The target was a fibroblast growth factor from the coral family Pocilloporidae. The binding site lay mainly along its N-terminal segment, where a short loop leads into a strand whose backbone can pair with a strand from another protein.

Target sequence: MSELSVSYSRETRLKCRHGFYLKVTESRVEGTRDSEDRYATLTMESVKTAEVMLRGNASGNYIAMNAKGEMYSTNSPTRPECVFKEIFETKYNSYQSTLNPAWYLALTKQGEAKSGPKTKPGQRAVGFIAE

Starting minibinder, 75 residues: MLITLRLGNQLWARSPEGRFYRAPKPSEKEAKEAFEEMARNPDLEKHIKKYGLGPASFEALPPEVQKAVKEVLAQ

Predicted starting complex, target first:
Amino acid sequence: MSELSVSYSRETRLKCRHGFYLKVTESRVEGTRDSEDRYATLTMESVKTAEVMLRGNASGNYIAMNAKGEMYSTNSPTRPECVFKEIFETKYNSYQSTLNPAWYLALTKQGEAKSGPKTKPGQRAVGFIAE
Amino acid sequence: MLITLRLGNQLWARSPEGRFYRAPKPSEKEAKEAFEEMARNPDLEKHIKKYGLGPASFEALPPEVQKAVKEVLAQ
Repeated sequence: MSELSVSYSRETRLKCRHGFYLKVTESRVEGTRDSEDRYATLTMESVKTAEVMLRGNASGNYIAMNAKGEMYSTNSPTRPECVFKEIFETKYNSYQSTLNPAWYLALTKQGEAKSGPKTKPGQRAVGFIAE
Repeated sequence: MLITLRLGNQLWARSPEGRFYRAPKPSEKEAKEAFEEMARNPDLEKHIKKYGLGPASFEALPPEVQKAVKEVLAQ
């Protein structure tokens, strides 16, 4: 029997537990407290079960994490750097790098992108609400 | 939510507004290639033009495809 293939995408905003929305400009990934910042509207695109890519609608760029754990913005998404595993917890989701499963998308208390090597499960920096 | 679905040589899309579209009789290779491009680029209006997608109804989808649509929407 042929297998059914399904893909989906939806708009969202990801609000970190530190109170910043994840935003993707043409040049970088960072946080913003401005709930109306146009760079914080993301499209979450499925690539397979629980694995997503995140594109900033205004910039057209994707969130990525490189082999050094640096978060960056790119208009030329590659796998696995642009693919994250969405992990659902009670109130918060986390976005685990498929390049290195020890590393998570994160924002610091100051609203800056947090380096993957400094992340771990349970930190407020790695917890997001999808709005 | 934009949803793209393929079963063999059958290809459908659901717009965020809930409208369904179907590709006219592609080969299985054509349907697979179109699915992969549509999954990577959510610009449905572009794909409607490029692949000649026409209106379809949810009720005409195969039962397993209908079930998958419902499951995605329930997330």

All structures and binding effects described here were computed, and none was measured.

In the starting design, the binder's first strand ran antiparallel to the target strand, with backbone hydrogen bonds from binder L2, T4 and R6 to target S9, S7 and S5, respectively. Binder M1 lay against target Y8 and R10, L5 against target V6, and L7 against target S2 and L4. F35, in the binder's first helix, covered target S5, V6 and S7, while binder V72 and Q75 met target Y8. Each step applied one or two changes to the parent, the best binder design up to that point.

Step 1 introduced P42F, and the modelled interface improved. The loop proline had only grazed target S9, E45 and R55, whereas phenylalanine packed against target Y8, S9 and E45. The larger ring probably filled space that proline could not reach. This design became the parent.

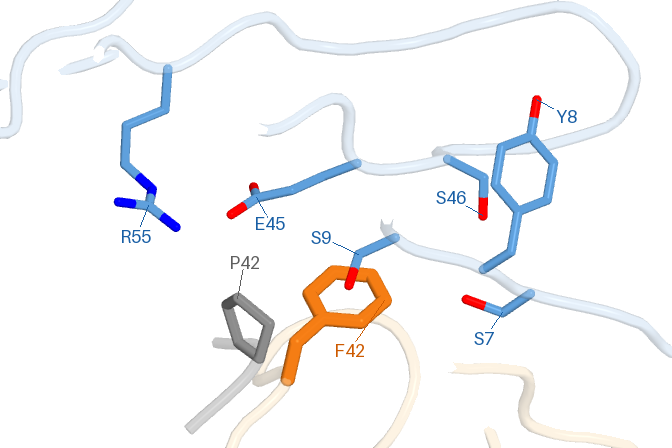
P42F near target Y8, S9 and E45, with the old side chain in gray, the new one in orange and target residues in blue. Throughout, dashed lines are the polar contacts of just the one model drawn; some don't hold up in repeat predictions, and the text doesn't count them.

Step 2, T4F+Q75Y, gave a better predicted binder, and both changes were kept. Binder position 4 retained its backbone pairing with target S7. At the binder's C terminus, tyrosine gave up glutamine's hydrogen bond to target Y8 but rested against target Y8 and F88 and made a backbone hydrogen bond to target R10. Binder F42 also reached target S7. The added aromatic surface may have helped, although neither change was tested alone.

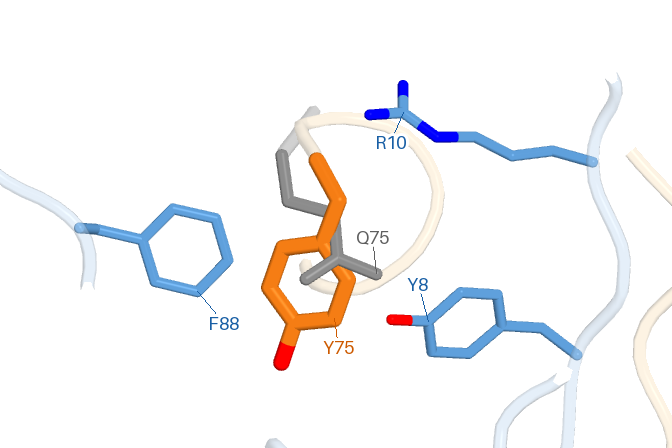
Q75Y beside target Y8, R10 and F88.

With R19I+F35H in step 3, the design was far less likely to bind, by the model. Binder R19, in the third strand, had no stable target contact, whereas F35 had covered target S5 to S7. The variant could not be placed reliably, which suggested that a smaller, more polar ring was a poor cover in this parent.

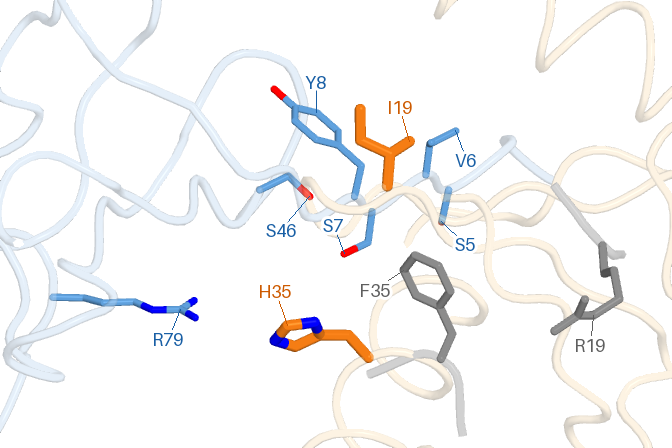
R19I+F35H laid onto the parent's pose, with target S5, V6, S7 and R79.

Step 4 made L2V+F4S, and the modelled interface deteriorated sharply. Both binder strand positions had paired with the target backbone, at S9 and S7, and no dependable complex emerged afterwards. Valine and serine can form the same backbone bonds, so the side chains may have mattered by supporting the strand.

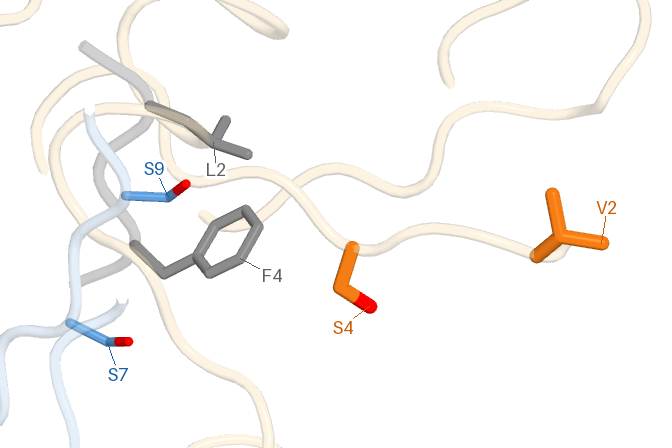
L2V+F4S overlaid on the parent's pose beside target S7 and S9.

F35H+G54A, in step 5, produced a much poorer predicted binder. Binder G54 sat in a loop without lasting target contact, and the variant's position on the target was uncertain. As in step 3, loss of the phenylalanine over target S5 to S7 was a plausible cause.

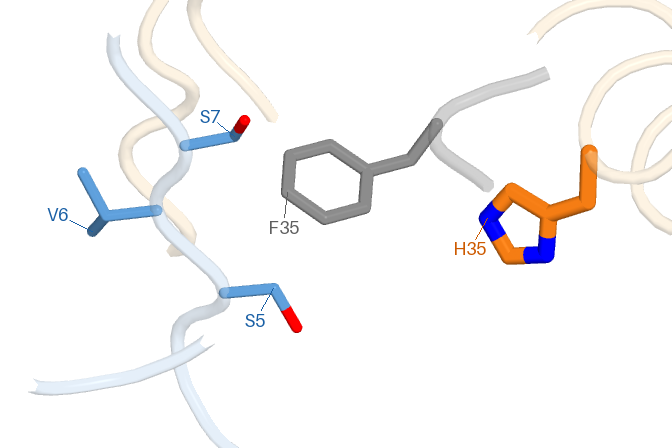
F35H on the parent's pose, with target S5, V6 and S7.

In step 6, the single change F4W left the design far less likely to bind, by the model. Binder F4 had paired with target S7 through its backbone, and the variant had no reliable pose. The contacts did not explain this, although tryptophan may have been too bulky for the position.

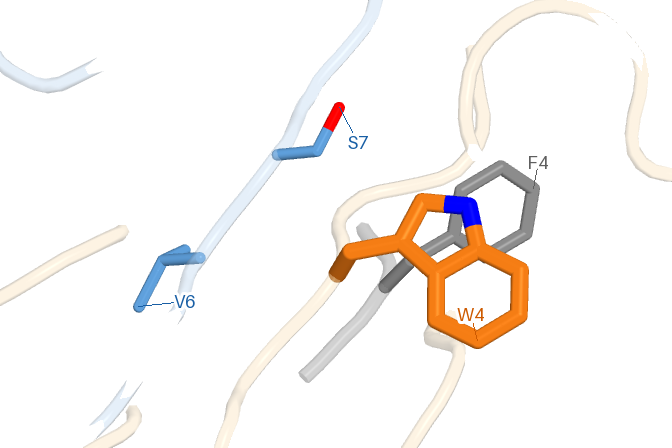
F4W superimposed on the parent's pose near target V6 and S7.

Step 7 combined M1S+F35M, and the modelled interface deteriorated greatly. Binder M1 had lain against target Y8 and R10, and F35 across target S5 to S7. No convincing arrangement replaced these contacts. Serine lacks methionine's reach and methionine lacks phenylalanine's flat face, so either change could have cost packing.

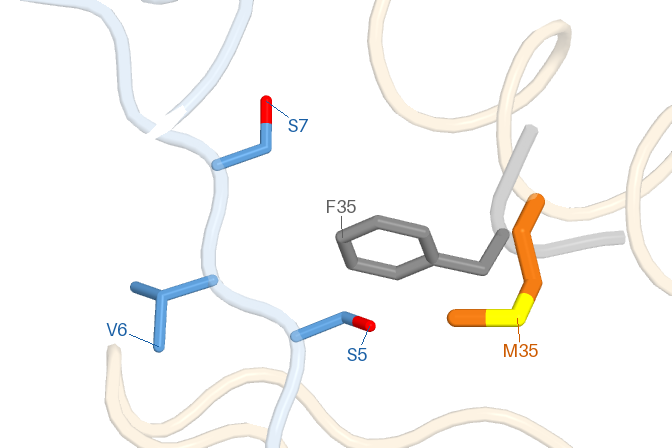
F35M placed on the parent's pose alongside target S5, V6 and S7.

A much poorer predicted binder came from L2H+G8K in step 8. Binder L2 had paired with target S9, and G8, in the loop after the first strand, had brushed target S2. The variant was not placed with confidence. Both the loss of a hydrophobic strand residue and the loss of glycine's backbone freedom were possible reasons.

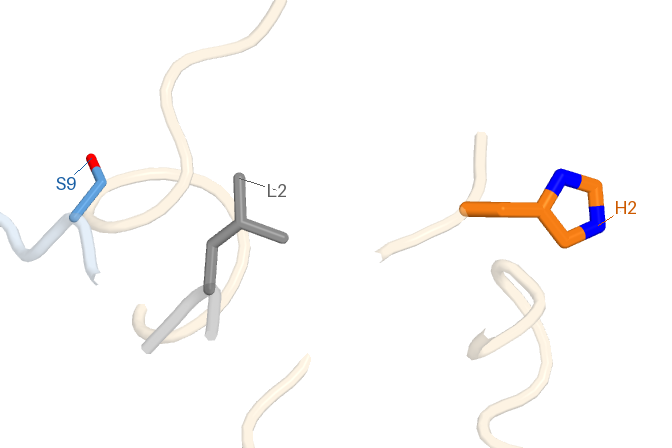
L2H on the parent's pose next to target S9.

Step 9 tested F35H alone, and by the model the design was far less likely to bind. The parent's packing over target S5 to S7 gave way to an ill-defined complex. In this parent, histidine was therefore sufficient for a loss like those of steps 3 and 5.

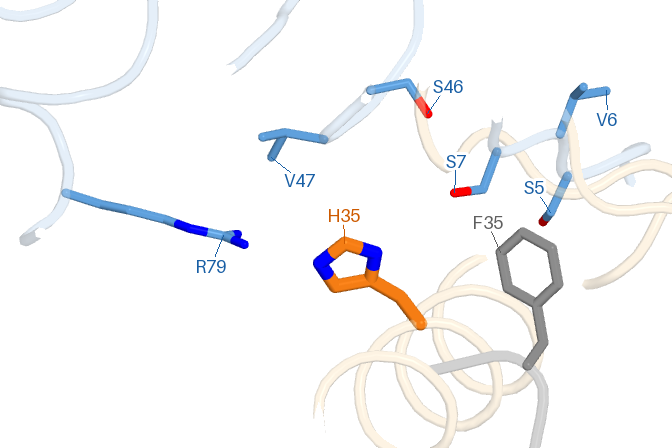
F35H laid onto the parent's pose, with target S5, V6, S7 and nearby residues.

In step 10, L2S+Y75Q made the modelled interface deteriorate severely. Serine replaced the binder leucine opposite target S9, and glutamine replaced the ring that had met target Y8 and F88. No trustworthy pose resulted. Both changes removed hydrophobic surface, but their effects could not be separated.

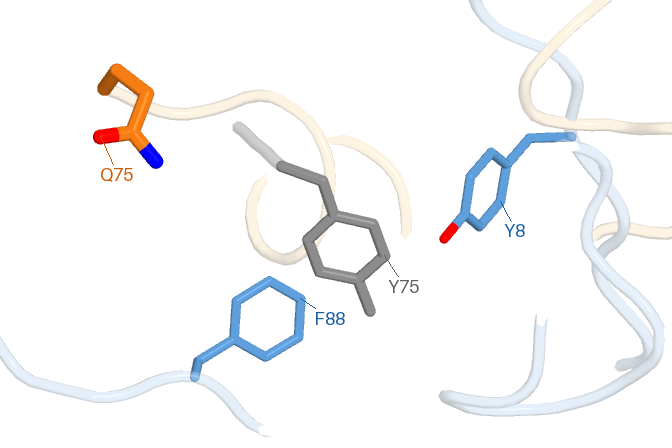
Y75Q overlaid on the parent's pose near target Y8 and F88.

Step 11 combined K25L+F35H, and the modelled interface improved. Binder H35 still covered target S5 and V6 and now formed a hydrogen bond with target S7. Binder R6 gained hydrogen bonds to target S2, S5 and the backbone of E3. Position 25, in a binder loop, had no stable target contact as either lysine or leucine, yet K25L was the only difference from step 9. Leucine may have steadied the binder so that histidine could reach the serine, but the contacts did not reveal how. Both changes passed into the parent.

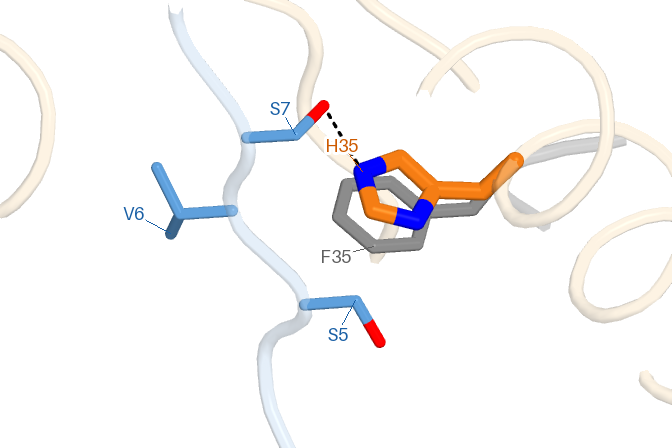
F35H with target S5, V6 and S7.

Step 12, F42R+E64H, yielded a far poorer predicted binder. Arginine kept contact with target S9 and E45 and bonded to the backbone of target S46, but it lost phenylalanine's packing against target S7 and Y8. Position 64, in the binder's third helix, only skimmed target L4 in either form. The missing ring was the likelier cause, and new contacts from binder L5 and L7 to target L4 and E3 did not compensate.

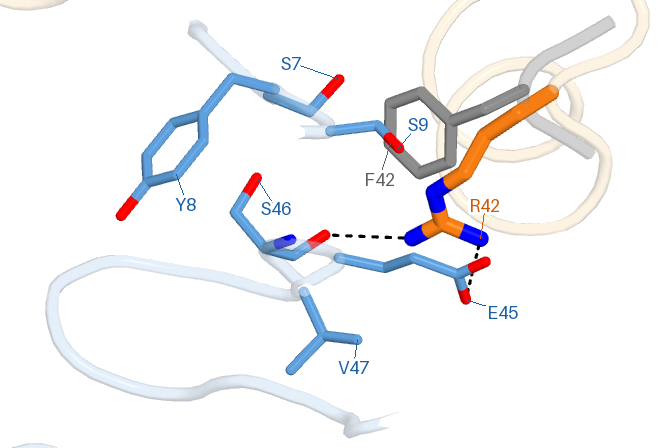
F42R among target S7, Y8, S9, E45 and S46.

After M1Y+L7T in step 13, the design was much less likely to bind, by the model. The original residues had packed at opposite ends of the binder's first strand, M1 on target Y8 and R10 and L7 on target S2 and L4. The variant had no well-defined placement. A rigid ring may have fitted poorly at one end, or threonine may have covered too little at the other.

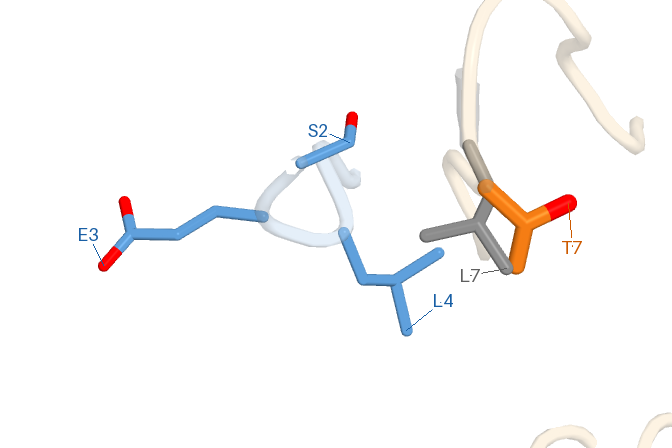
L7T on the parent's pose beside target S2, E3 and L4.

The modelled interface deteriorated sharply with R6Q+R40Y in step 14. Glutamine preserved the bonds to target S5 but lost those that arginine had made to target S2 and E3. Backbone hydrogen bonds from binder G8 to target S2 and from binder Y75 to target R10 also disappeared. Binder Y40, in the first helix, newly packed against and bonded to target R79, and binder L7 reached target E3. The lost polar network apparently outweighed these gains.

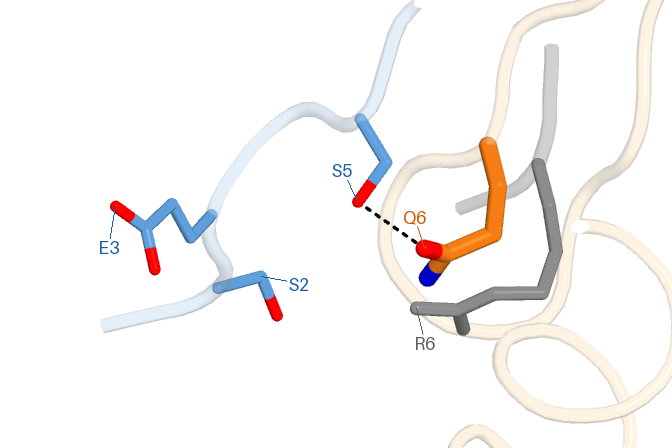
R6Q with target S2, E3 and S5.

Step 15 restored two starting residues through H35F+Y75Q and gave a poorer predicted binder. Phenylalanine covered target S5 to S7 without histidine's hydrogen bond. Glutamine touched and bonded to target Y8, but the backbone bond to target R10 was gone. Either loss could have contributed.

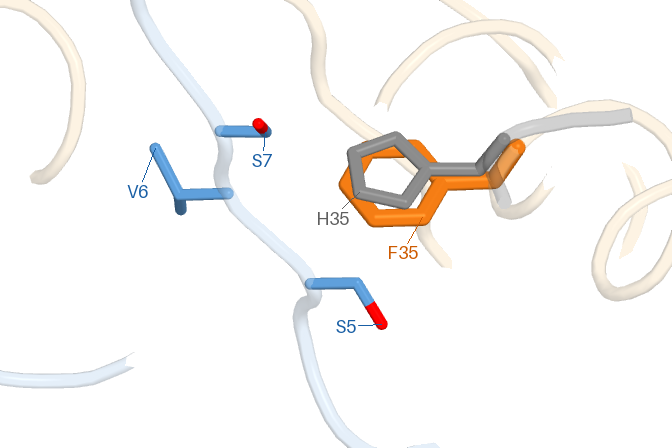
H35F alongside target S5, V6 and S7.

In step 16, F42E made the design far less likely to bind, by the model. The binder's ring had rested on target S7, Y8, S9 and E45, and no reliable complex was found with glutamate. The change removed aromatic packing and probably brought a negative charge close to that of target E45.

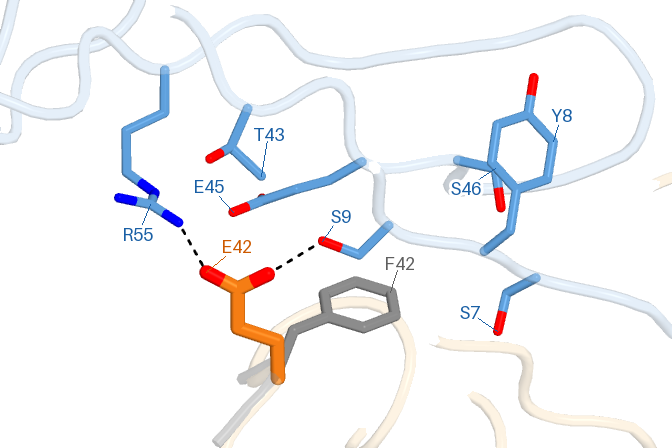
F42E near target S7, Y8, S9, E45 and R55.

Step 17 introduced F4L+R6L, and the modelled interface deteriorated greatly. These binder residues had paired with target S7 and S5, and the variant could not be positioned with confidence. Leucine cannot make arginine's side-chain hydrogen bonds, which offered an explanation consistent with step 14, although F4L may have contributed.

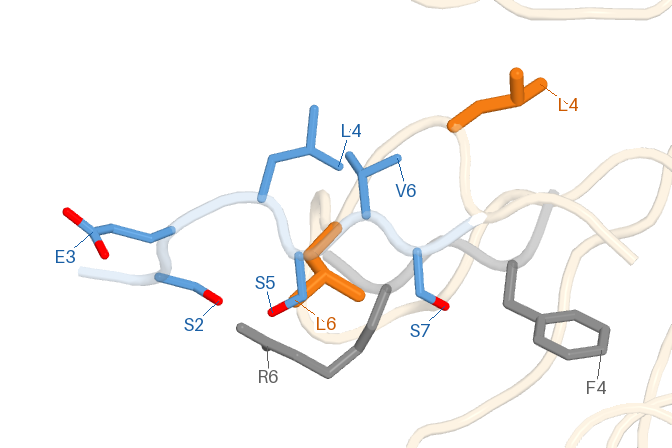
F4L+R6L laid onto the parent's pose along target S2 to S7.

L2Y+Y75F, in step 18, was a much poorer predicted binder. Binder Y2 maintained the backbone pairing with target S9. Binder F75, however, lost tyrosine's packing against target Y8 and its backbone bond to target R10, which it now only grazed. The hydroxyl may have helped to position the terminal residue, but an effect of L2Y could not be excluded.

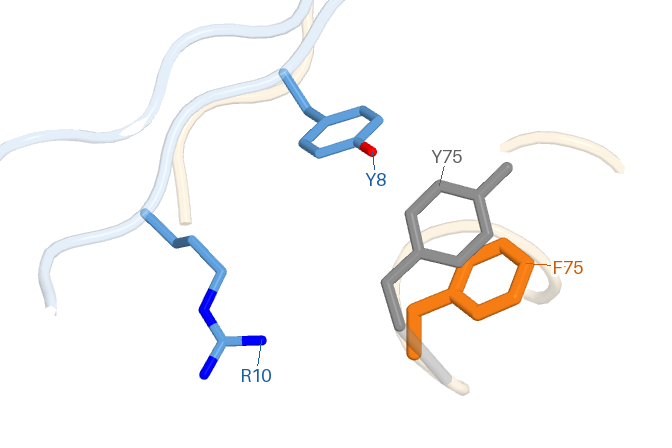
Y75F beside target Y8 and R10.

With I3W+L7Q in step 19, the design was far less likely to bind, by the model. Binder I3 had made only glancing contact with target V6 to Y8, whereas tryptophan packed against target Y8. Glutamine stayed against target S2 and L4, as leucine had. However, binder R6, G8 and E28 all lost their hydrogen bonds to target S2, suggesting that one or both strand changes had disturbed the fit around the target's N terminus.

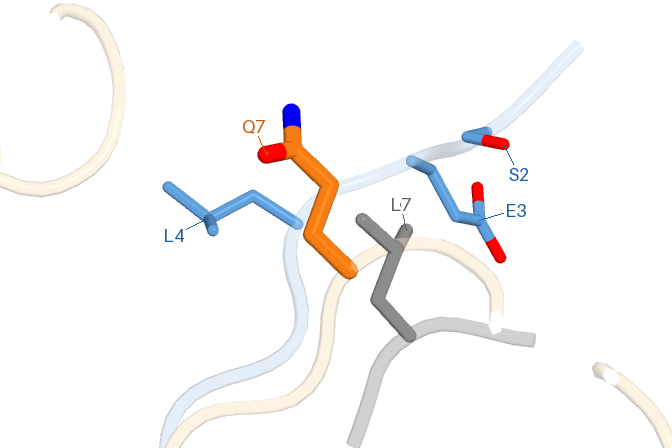
L7Q with target S2, E3 and L4.

The best design overall was that of step 11, carrying T4F+K25L+F35H+P42F+Q75Y. It was a far better predicted binder than the starting design, and its interface was modelled with moderate confidence.

Final sequence: MLIFLRLGNQLWARSPEGRFYRAPLPSEKEAKEAHEEMARNFDLEKHIKKYGLGPASFEALPPEVQKAVKEVLAY

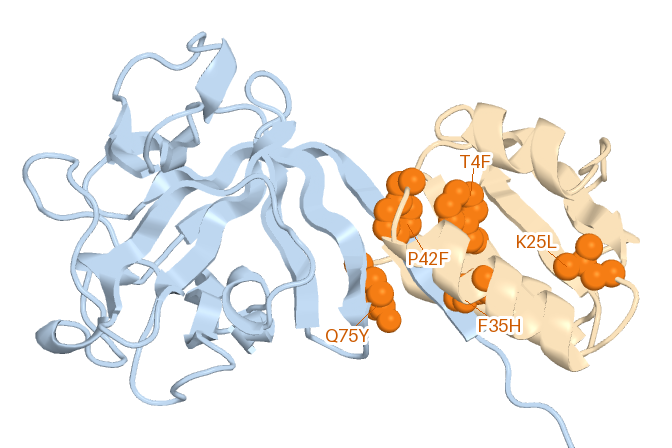
The final complex, with the target in pale blue, the binder in pale orange and side chains that differ from the start as orange spheres.

The predictions favored a binder that paired a strand with target S5, S7 and S9 and enclosed that segment with side chains. On and beside the binder strand, the preferred set was hydrophobic M1, L2, F4, L5 and L7, with a long hydrogen-bond donor, arginine, at position 6. That arginine joined binder G8 and E28 in holding target S2. Around target Y8, the predictions favored phenylalanine at binder position 42, the only gain from a lone change, together with V72 and a tyrosine at 75. Binder position 35 called for a ring over target S5 to S7, with histidine favored only when leucine occupied position 25.

The predictions argued against a charged residue at binder position 42, tryptophan at 4, and histidine at 35 without L25. Less directly, because the changes came in pairs, they also argued against replacing binder M1, L2, R6, L7 or Y75, and against trading the hydrogen bonds at the target's N terminus for extra packing elsewhere.